The target is a CipC-like antibiotic response protein from Aspergillaceae: MPFGWGDAENAHQQVQEGQHEGHLSHDLIAGAAAFTGMKAWEDHQRKEGKEVSHSTAKQVIAGLAAAGVTRLVETKGLNAIDEHKAKKQAEENAQRLYEEHYERGQNAPHFNPNEHKPHPSFERNRFDEHPHHEGRPQGGQVDRW

The starting design is a 63-residue minibinder: SIIAEYIDFAKILLRRVGDRNPRLRRRVERLLRFLKRAEAAGDDDGEDEALDRLIEVVEEDDQ

The site is mostly helical. Target Val60, Gly63, Leu64 and Ala67 form a nonpolar patch, bordered by polar residues including His44, Lys47, Glu48, Lys50 and Arg71. The binder meets it mainly with helices 1 and 3. All structures and binding outcomes here are computed, and none is measured. Each variant is built on, and compared with, the best design so far, called the reference.

## Positions 1, 44 and 59

What do S1D, D44N and E59L do together?

Computed binding drops sharply, and the starting design remains the reference. Binder loop residues Ser1 and Asp44 only graze the target, while Glu59 in helix 3 rests against target Thr56. The variant cannot be placed reliably, so there are no new contacts to show which change does the harm.

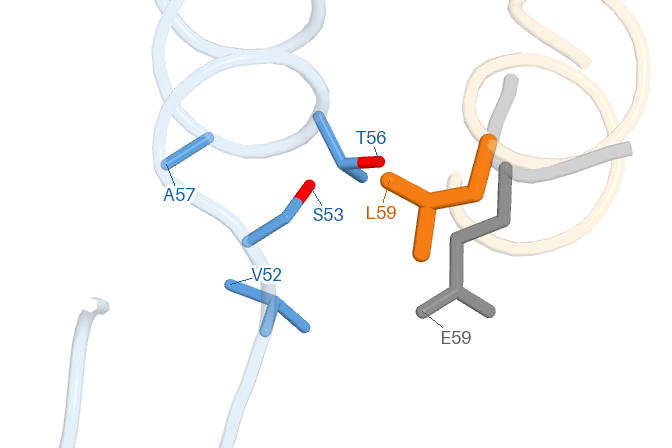
E59L laid onto the earlier pose near target Val52, Ser53 and Thr56, with the old side chain gray, the new one orange and target residues blue. Each close-up shows one of several predicted models, with close polar atoms joined by dashes; some don't hold up in repeat predictions, and the text doesn't count them.

## Position 48

How does D48Y in helix 3 fare?

It is disfavored by the calculation. Binder Asp48 forms a salt bridge with target Lys47. Tyrosine instead lies against target His44, Lys47 and His132 and hydrogen-bonds to Glu48, while the binder shifts and loses contacts at target Ala67 and Thr56. The ring's new contacts apparently do not repay the lost charge pair and the displacement.

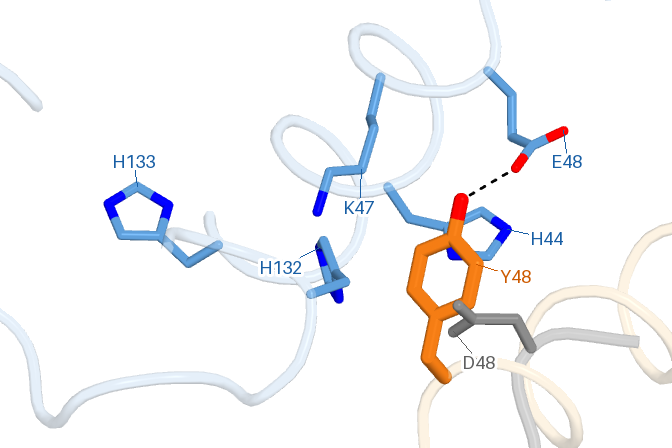
D48Y beside target His44, Lys47, Glu48 and His132.

## Positions 32, 36 and 52

What follows from L32K, K36R and D52Q?

The modelled interaction gets stronger, and this variant becomes the reference. Binder positions 32 and 36, in helix 2, have no lasting target contact before or after. In helix 3, Asp52 pairs with target Lys50 but sits near the like charge of Glu48, whereas neutral glutamine hydrogen-bonds to target His44. That exchange plausibly helps, although its effect is not isolated.

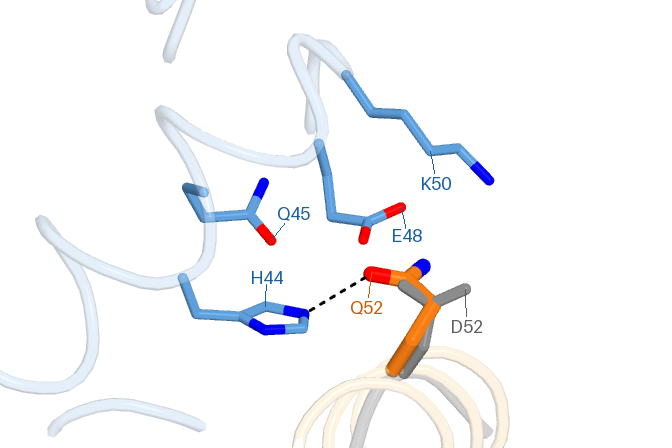
D52Q among target His44, Gln45, Glu48 and Lys50.

## Valine at 12

What happens when I12V shortens a side chain in helix 1?

The variant is much less likely to bind, by the model. Binder Ile12 lightly touches target Gly63, Ala66 and Ala67, and valine no longer reaches Ala67. Such small target residues may need a longer partner, but these faint contacts hardly explain so large a loss.

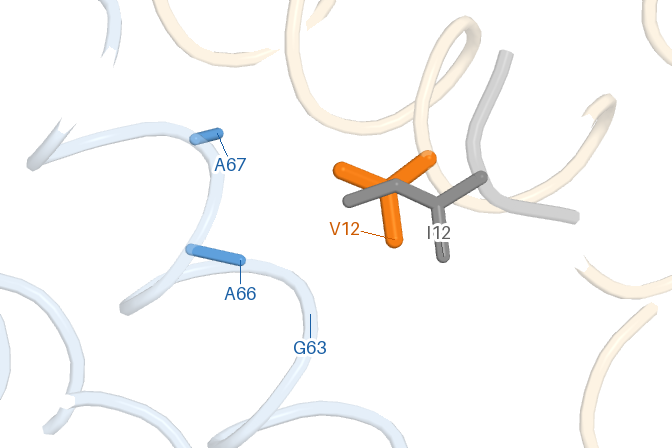
I12V opposite target Gly63, Ala66 and Ala67.

## Leucine at 52

What is the effect of Q52L in helix 3?

Computed binding goes far down. Binder Gln52 hydrogen-bonds to target His44, which a leucine side chain cannot do, and the variant finds no dependable placement. A purely nonpolar group probably suits this polar corner badly.

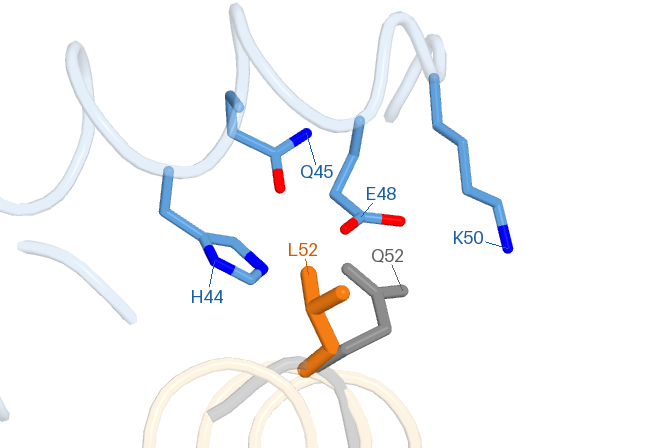
Q52L laid onto the earlier pose, near target His44, Glu48 and Lys50.

## Asparagine at 52

And what about Q52N at the same position?

Computed binding goes up, and Asn52 joins the reference. It keeps glutamine's hydrogen bond to target His44 and also touches and hydrogen-bonds to Glu48. Nearby, binder Asp48 gains contact with target His44. The same amide group, on a side chain one carbon shorter, seems to fit this space more closely.

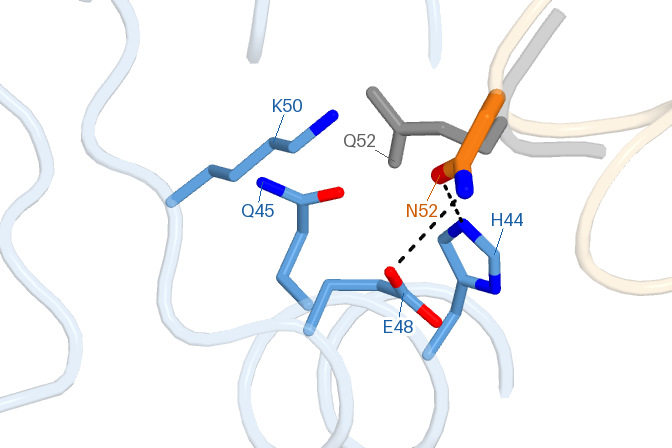
Q52N with target His44, Gln45, Glu48 and Lys50.

## Positions 8, 12 and 59

How do the conservative changes D8E, I12V and E59D add up?

The modelled interaction gets weaker. In helix 1, binder Glu8 keeps target Ala67 but loses Thr70 and approaches the like charge of Glu74. Binder Ile12 now sits against target Ala66 and Ala67, whereas valine merely brushes Gly63. In helix 3, Asp59 trades packing against target Thr56 for a hydrogen bond, and the binder shifts. I12V is a likely contributor, given its result alone.

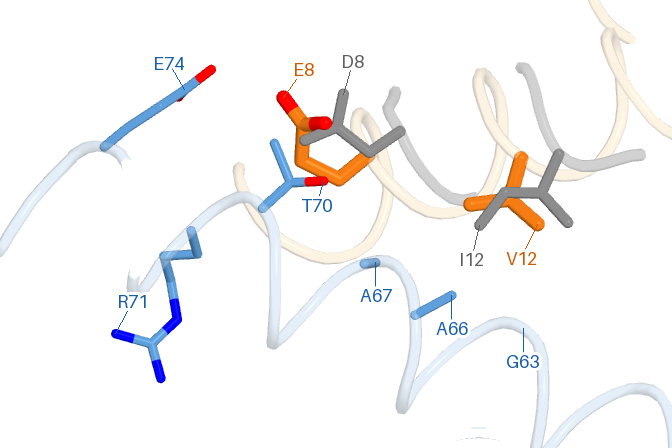
D8E and I12V near target Gly63, Ala67, Thr70 and Glu74.

## Positions 8, 44 and 58

What if D8E, D44E and V58L each add a carbon?

The calculation disfavors the variant. Binder position 8 loses its hold on target Ala67 and Thr70, and loop position 44 stays out of steady contact. In helix 3, Val58 meets target Thr56, Gln59 and Val60, but leucine misses Val60. The binder moves, drawing its Phe9 off target Val60 and Gly63. Poorer coverage of the nonpolar patch may be the cost.

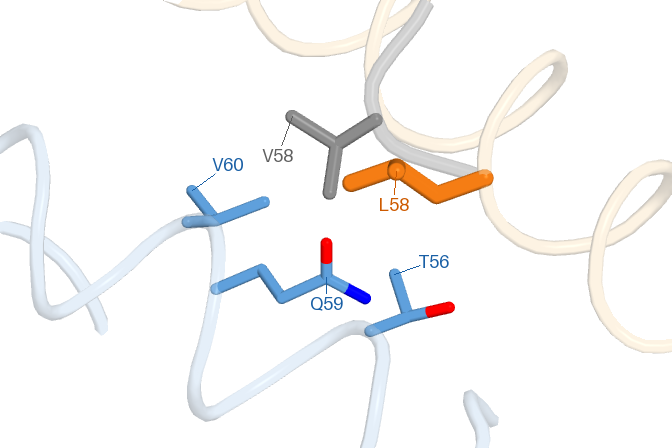
V58L against target Thr56, Gln59 and Val60.

## Positions 2, 51 and 52

Where do I2R, L51M and N52D take the design?

Computed binding rises greatly, and all three changes enter the reference. In the binder's opening loop, Ile2 touches target His130, whereas arginine lies against Ala40 and forms a salt bridge with Asp43, despite the target's nearby Lys39. In helix 3, Met51 keeps leucine's contact with target His44 and also reaches Leu64. Binder Asp52 retains the hydrogen bond to target His44 but faces the like charge of Glu48, and binder Glu56 gains a salt bridge to target Lys50.

The new charge pairs and methionine's flexible reach could outweigh some packing lost along helix 1, though no single change can be credited.

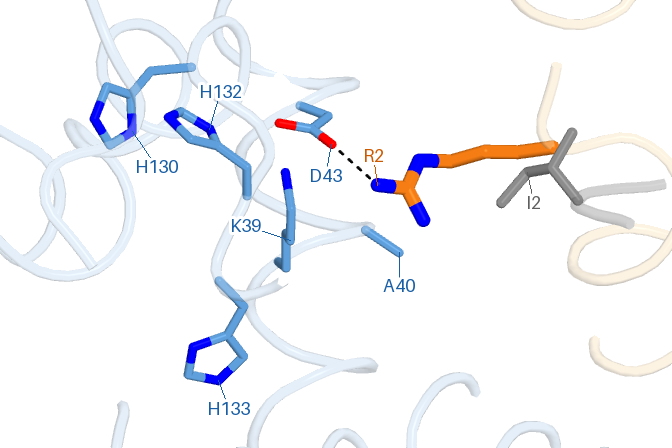
I2R with target Lys39, Ala40, Asp43 and His130.

## Positions 5, 9 and 16

What comes of E5R, F9W and R16P, all in helix 1?

The variant is strongly disfavored by the calculation. Binder position 5 leaves target Arg71 for a salt bridge with Glu74. Binder Trp9 keeps phenylalanine's partners and hydrogen-bonds to the backbone of target Val60, while Pro16 loses arginine's faint contacts. The binder shifts, and its Arg2 loses its packing against target Ala40 and Asp43. Proline, lacking a backbone hydrogen-bond donor, may also unsettle the helix.

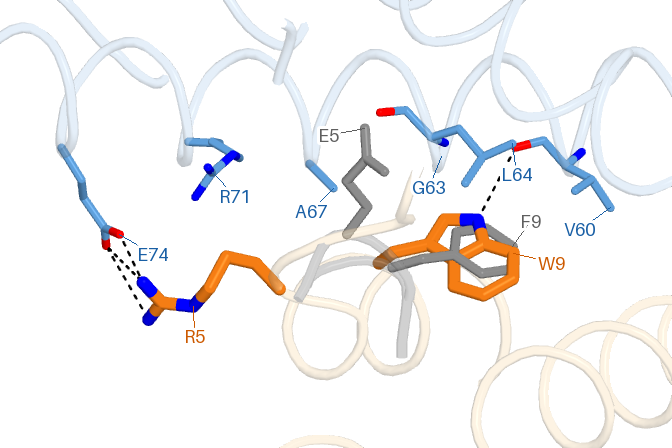
F9W and E5R near target Val60, Leu64, Arg71 and Glu74.

## Glycine at 5

What does E5G do on its own?

The modelled interaction gets much weaker. Binder Glu5 lies against target Arg71, while glycine only skims Ala67 and Thr70. In the altered pose, binder Arg2 leaves target Ala40 and Asp43 for Arg71. A side chain at position 5 may help hold the binder in register, and flexible glycine may also loosen helix 1.

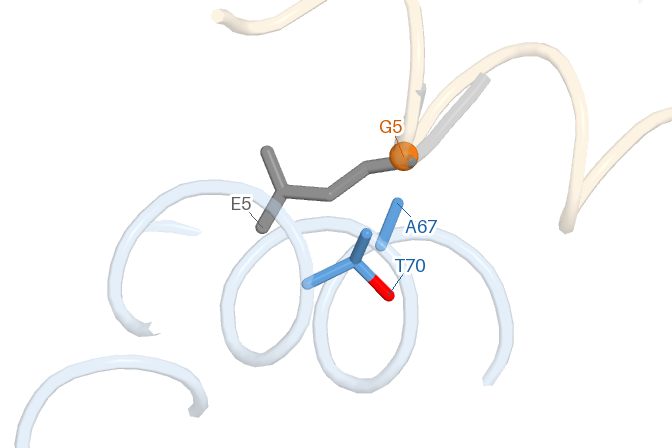
E5G near target Ala67 and Thr70, with the old binder laid onto the new pose.

## Positions 58, 59 and 62

How does the end of helix 3 respond to V58R, E59R and D62N?

Computed binding falls steeply. In the reference, binder Val58 and Glu59 both meet target Thr56, and binder Asp62 hydrogen-bonds to target Ser55 and Gln59. The variant yields no trustworthy arrangement. A long, charged arginine may not fit valine's place beside target Val60, but the swing toward positive charge could matter too.

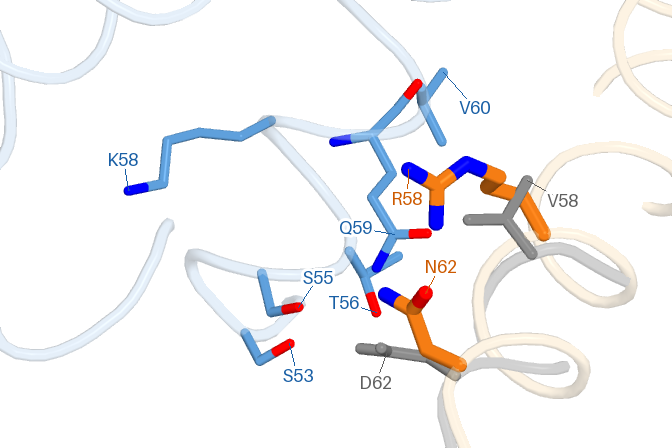
V58R and D62N laid onto the earlier pose, by target Ser55, Thr56, Gln59 and Val60.

## Serine at 52

What does the model make of D52S?

Computed binding is about the same, and the reference keeps Asp52. Serine preserves the hydrogen bond to target His44 and replaces a close, like-charged contact with Glu48 by a hydrogen bond. Lost packing and relieved repulsion may cancel. Together with the earlier variants, this suggests that polarity matters more here than charge.

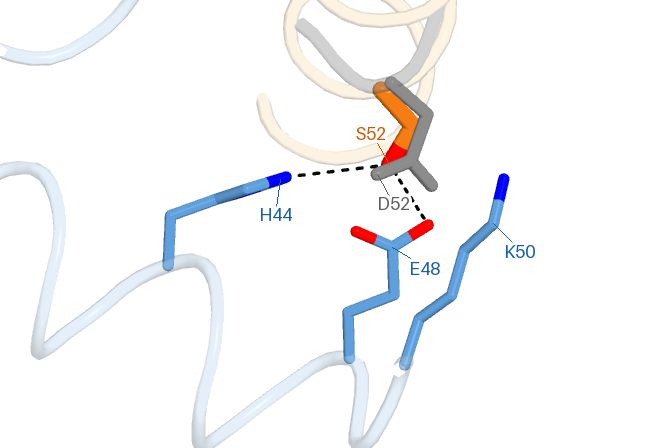
D52S beside target His44, Glu48 and Lys50.

## Positions 2, 4 and 8

What results from R2E, A4F and D8P?

By the model, this variant is far less likely to bind. With its charge reversed, binder position 2 leaves target Asp43 and pairs with Arg71. In helix 1, Phe4 loses alanine's light touch on target Arg71, while Pro8 keeps aspartate's contact with target Ala67. The relocated salt bridge, a proline inside the helix, or both could be responsible.

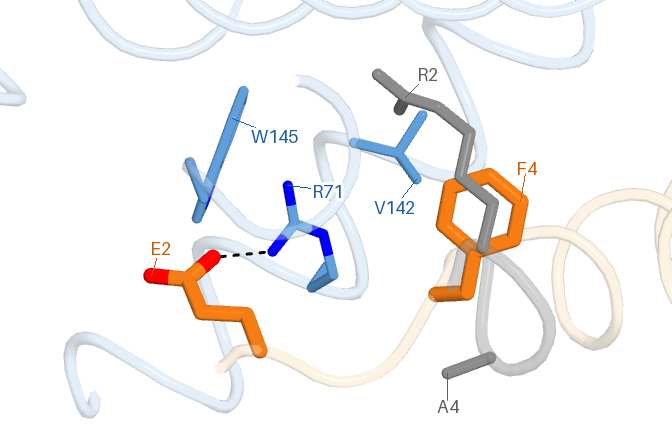
R2E and A4F with target Arg71, Val142 and Trp145, the old binder laid onto the new pose.

## Positions 9, 48 and 58

How do F9M, D48T and V58L perform together?

Computed binding goes down markedly. Binder Phe9 covers target Val60, Gly63 and Leu64, but methionine ends up against Gln59. Binder Thr48 keeps target His44 without the salt bridge to Lys47, and binder Leu58 again misses target Val60. The pose changes, also pulling binder Arg2 from its partners. Uncovering the nonpolar patch is a plausible cause.

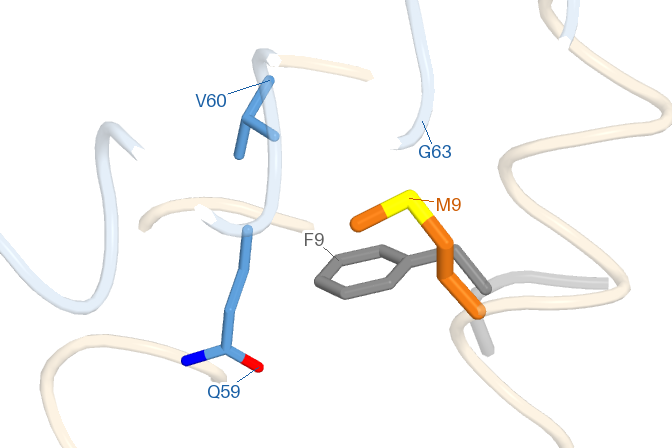
F9M near target Gln59, Val60 and Gly63, with the old binder laid onto the new pose.

## Positions 2, 9 and 55

What happens with the smaller side chains of R2L, F9G and I55V?

The modelled interaction weakens. Binder Leu2 cannot form arginine's salt bridge with target Asp43. Binder Gly9 and Val55 make only glancing contacts where phenylalanine and isoleucine press against target Val60, and the binder repositions. Each change thins the interface, so their shares in the loss cannot be separated.

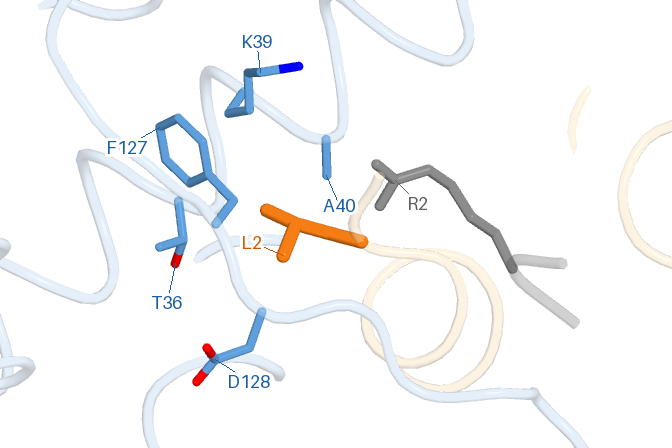
R2L near target Thr36, Ala40 and Asp128, with the old binder laid onto the new pose.

## Tyrosine at 12

How does I12Y compare with the reference?

The calculation finds little to choose between them, so Ile12 stays. Isoleucine meets target Ala66 and Ala67, while tyrosine covers Gly63 and Ala66. Target Lys50 also switches its salt bridge from binder Glu56 to Asp52. This shallow surface seems to accept a larger side chain more readily than the shorter valine.

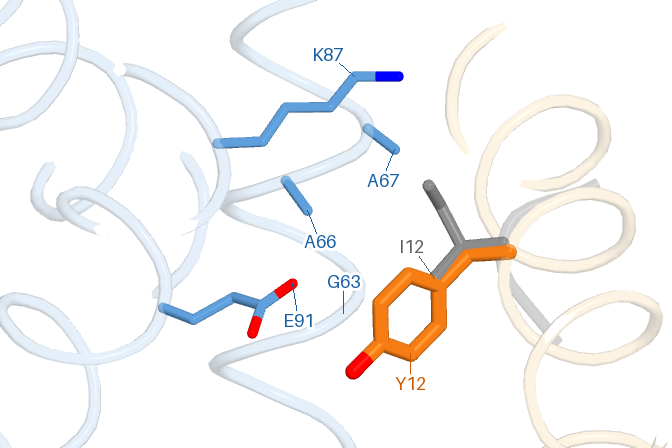
I12Y with target Gly63, Ala66, Ala67 and Lys87.

## Positions 5, 9 and 48

What do E5Q, F9M and D48T give in combination?

The modelled interaction is essentially unchanged, and the reference stands. Binder Gln5 keeps target Arg71, adds Ala67 and hydrogen-bonds to the backbone of Leu64. Binder Met9 now covers the same residues as phenylalanine, and Thr48 replaces the salt bridge to target Lys47 with a hydrogen bond.

Since F9M and D48T fare so much worse alongside V58L, suspicion falls on that leucine, although E5Q may be compensating here.

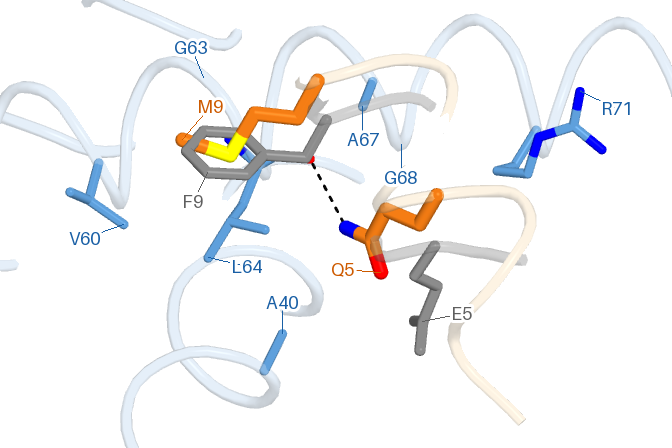
F9M and E5Q by target Val60, Gly63, Leu64 and Arg71.

## The resulting design

The best design overall comes from the variant with I2R, L51M and N52D: SRIAEYIDFAKILLRRVGDRNPRLRRRVERLKRFLRRAEAAGDDDGEDEAMDRLIEVVEEDDQ

It differs from the start by I2R, L32K, K36R and L51M, with position 52 back at aspartate. Its computed binding is far stronger than the starting design's, and its interface is predicted with confidence.

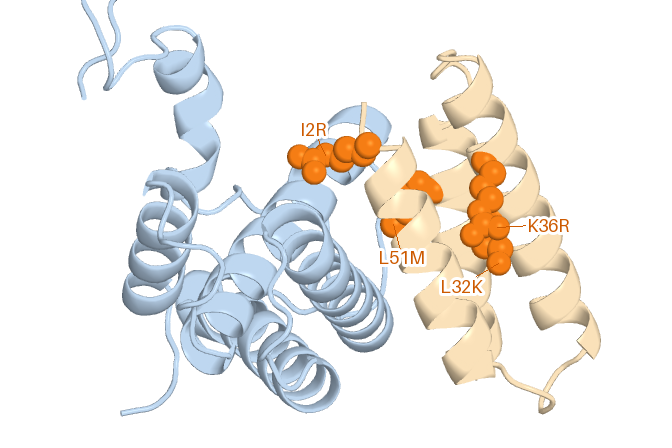
The whole final complex, with the target pale blue, the binder pale orange and side chains that differ from the start as orange spheres.

## What the target wants

Which features should a binder offer?

The predictions favor nonpolar cover for the target surface from Val60 to Ala67, supplied by binder Phe9, Ile12, Met51, Ile55 and Val58. Position 12 accepts isoleucine or tyrosine, and position 9 accepts methionine in one combination. Every variant replacing Val58 is disfavored, though always with other changes present.

Around that patch, they favor matched polar groups: binder Arg2 at target Asp43, glutamate or possibly glutamine at binder position 5 against target Arg71, and binder Asp48 and Glu56 opposite target Lys47 and Lys50. Binder position 52 suits a short polar side chain, such as asparagine, aspartate or serine, that hydrogen-bonds to target His44.

Single changes argue against glycine at binder position 5, valine at 12, tyrosine at 48 and leucine at 52. Less directly, the predictions also discourage prolines in helix 1, charge reversal at position 2, arginines at 58 and 59, and stripping bulk from the side chains that cover target Val60.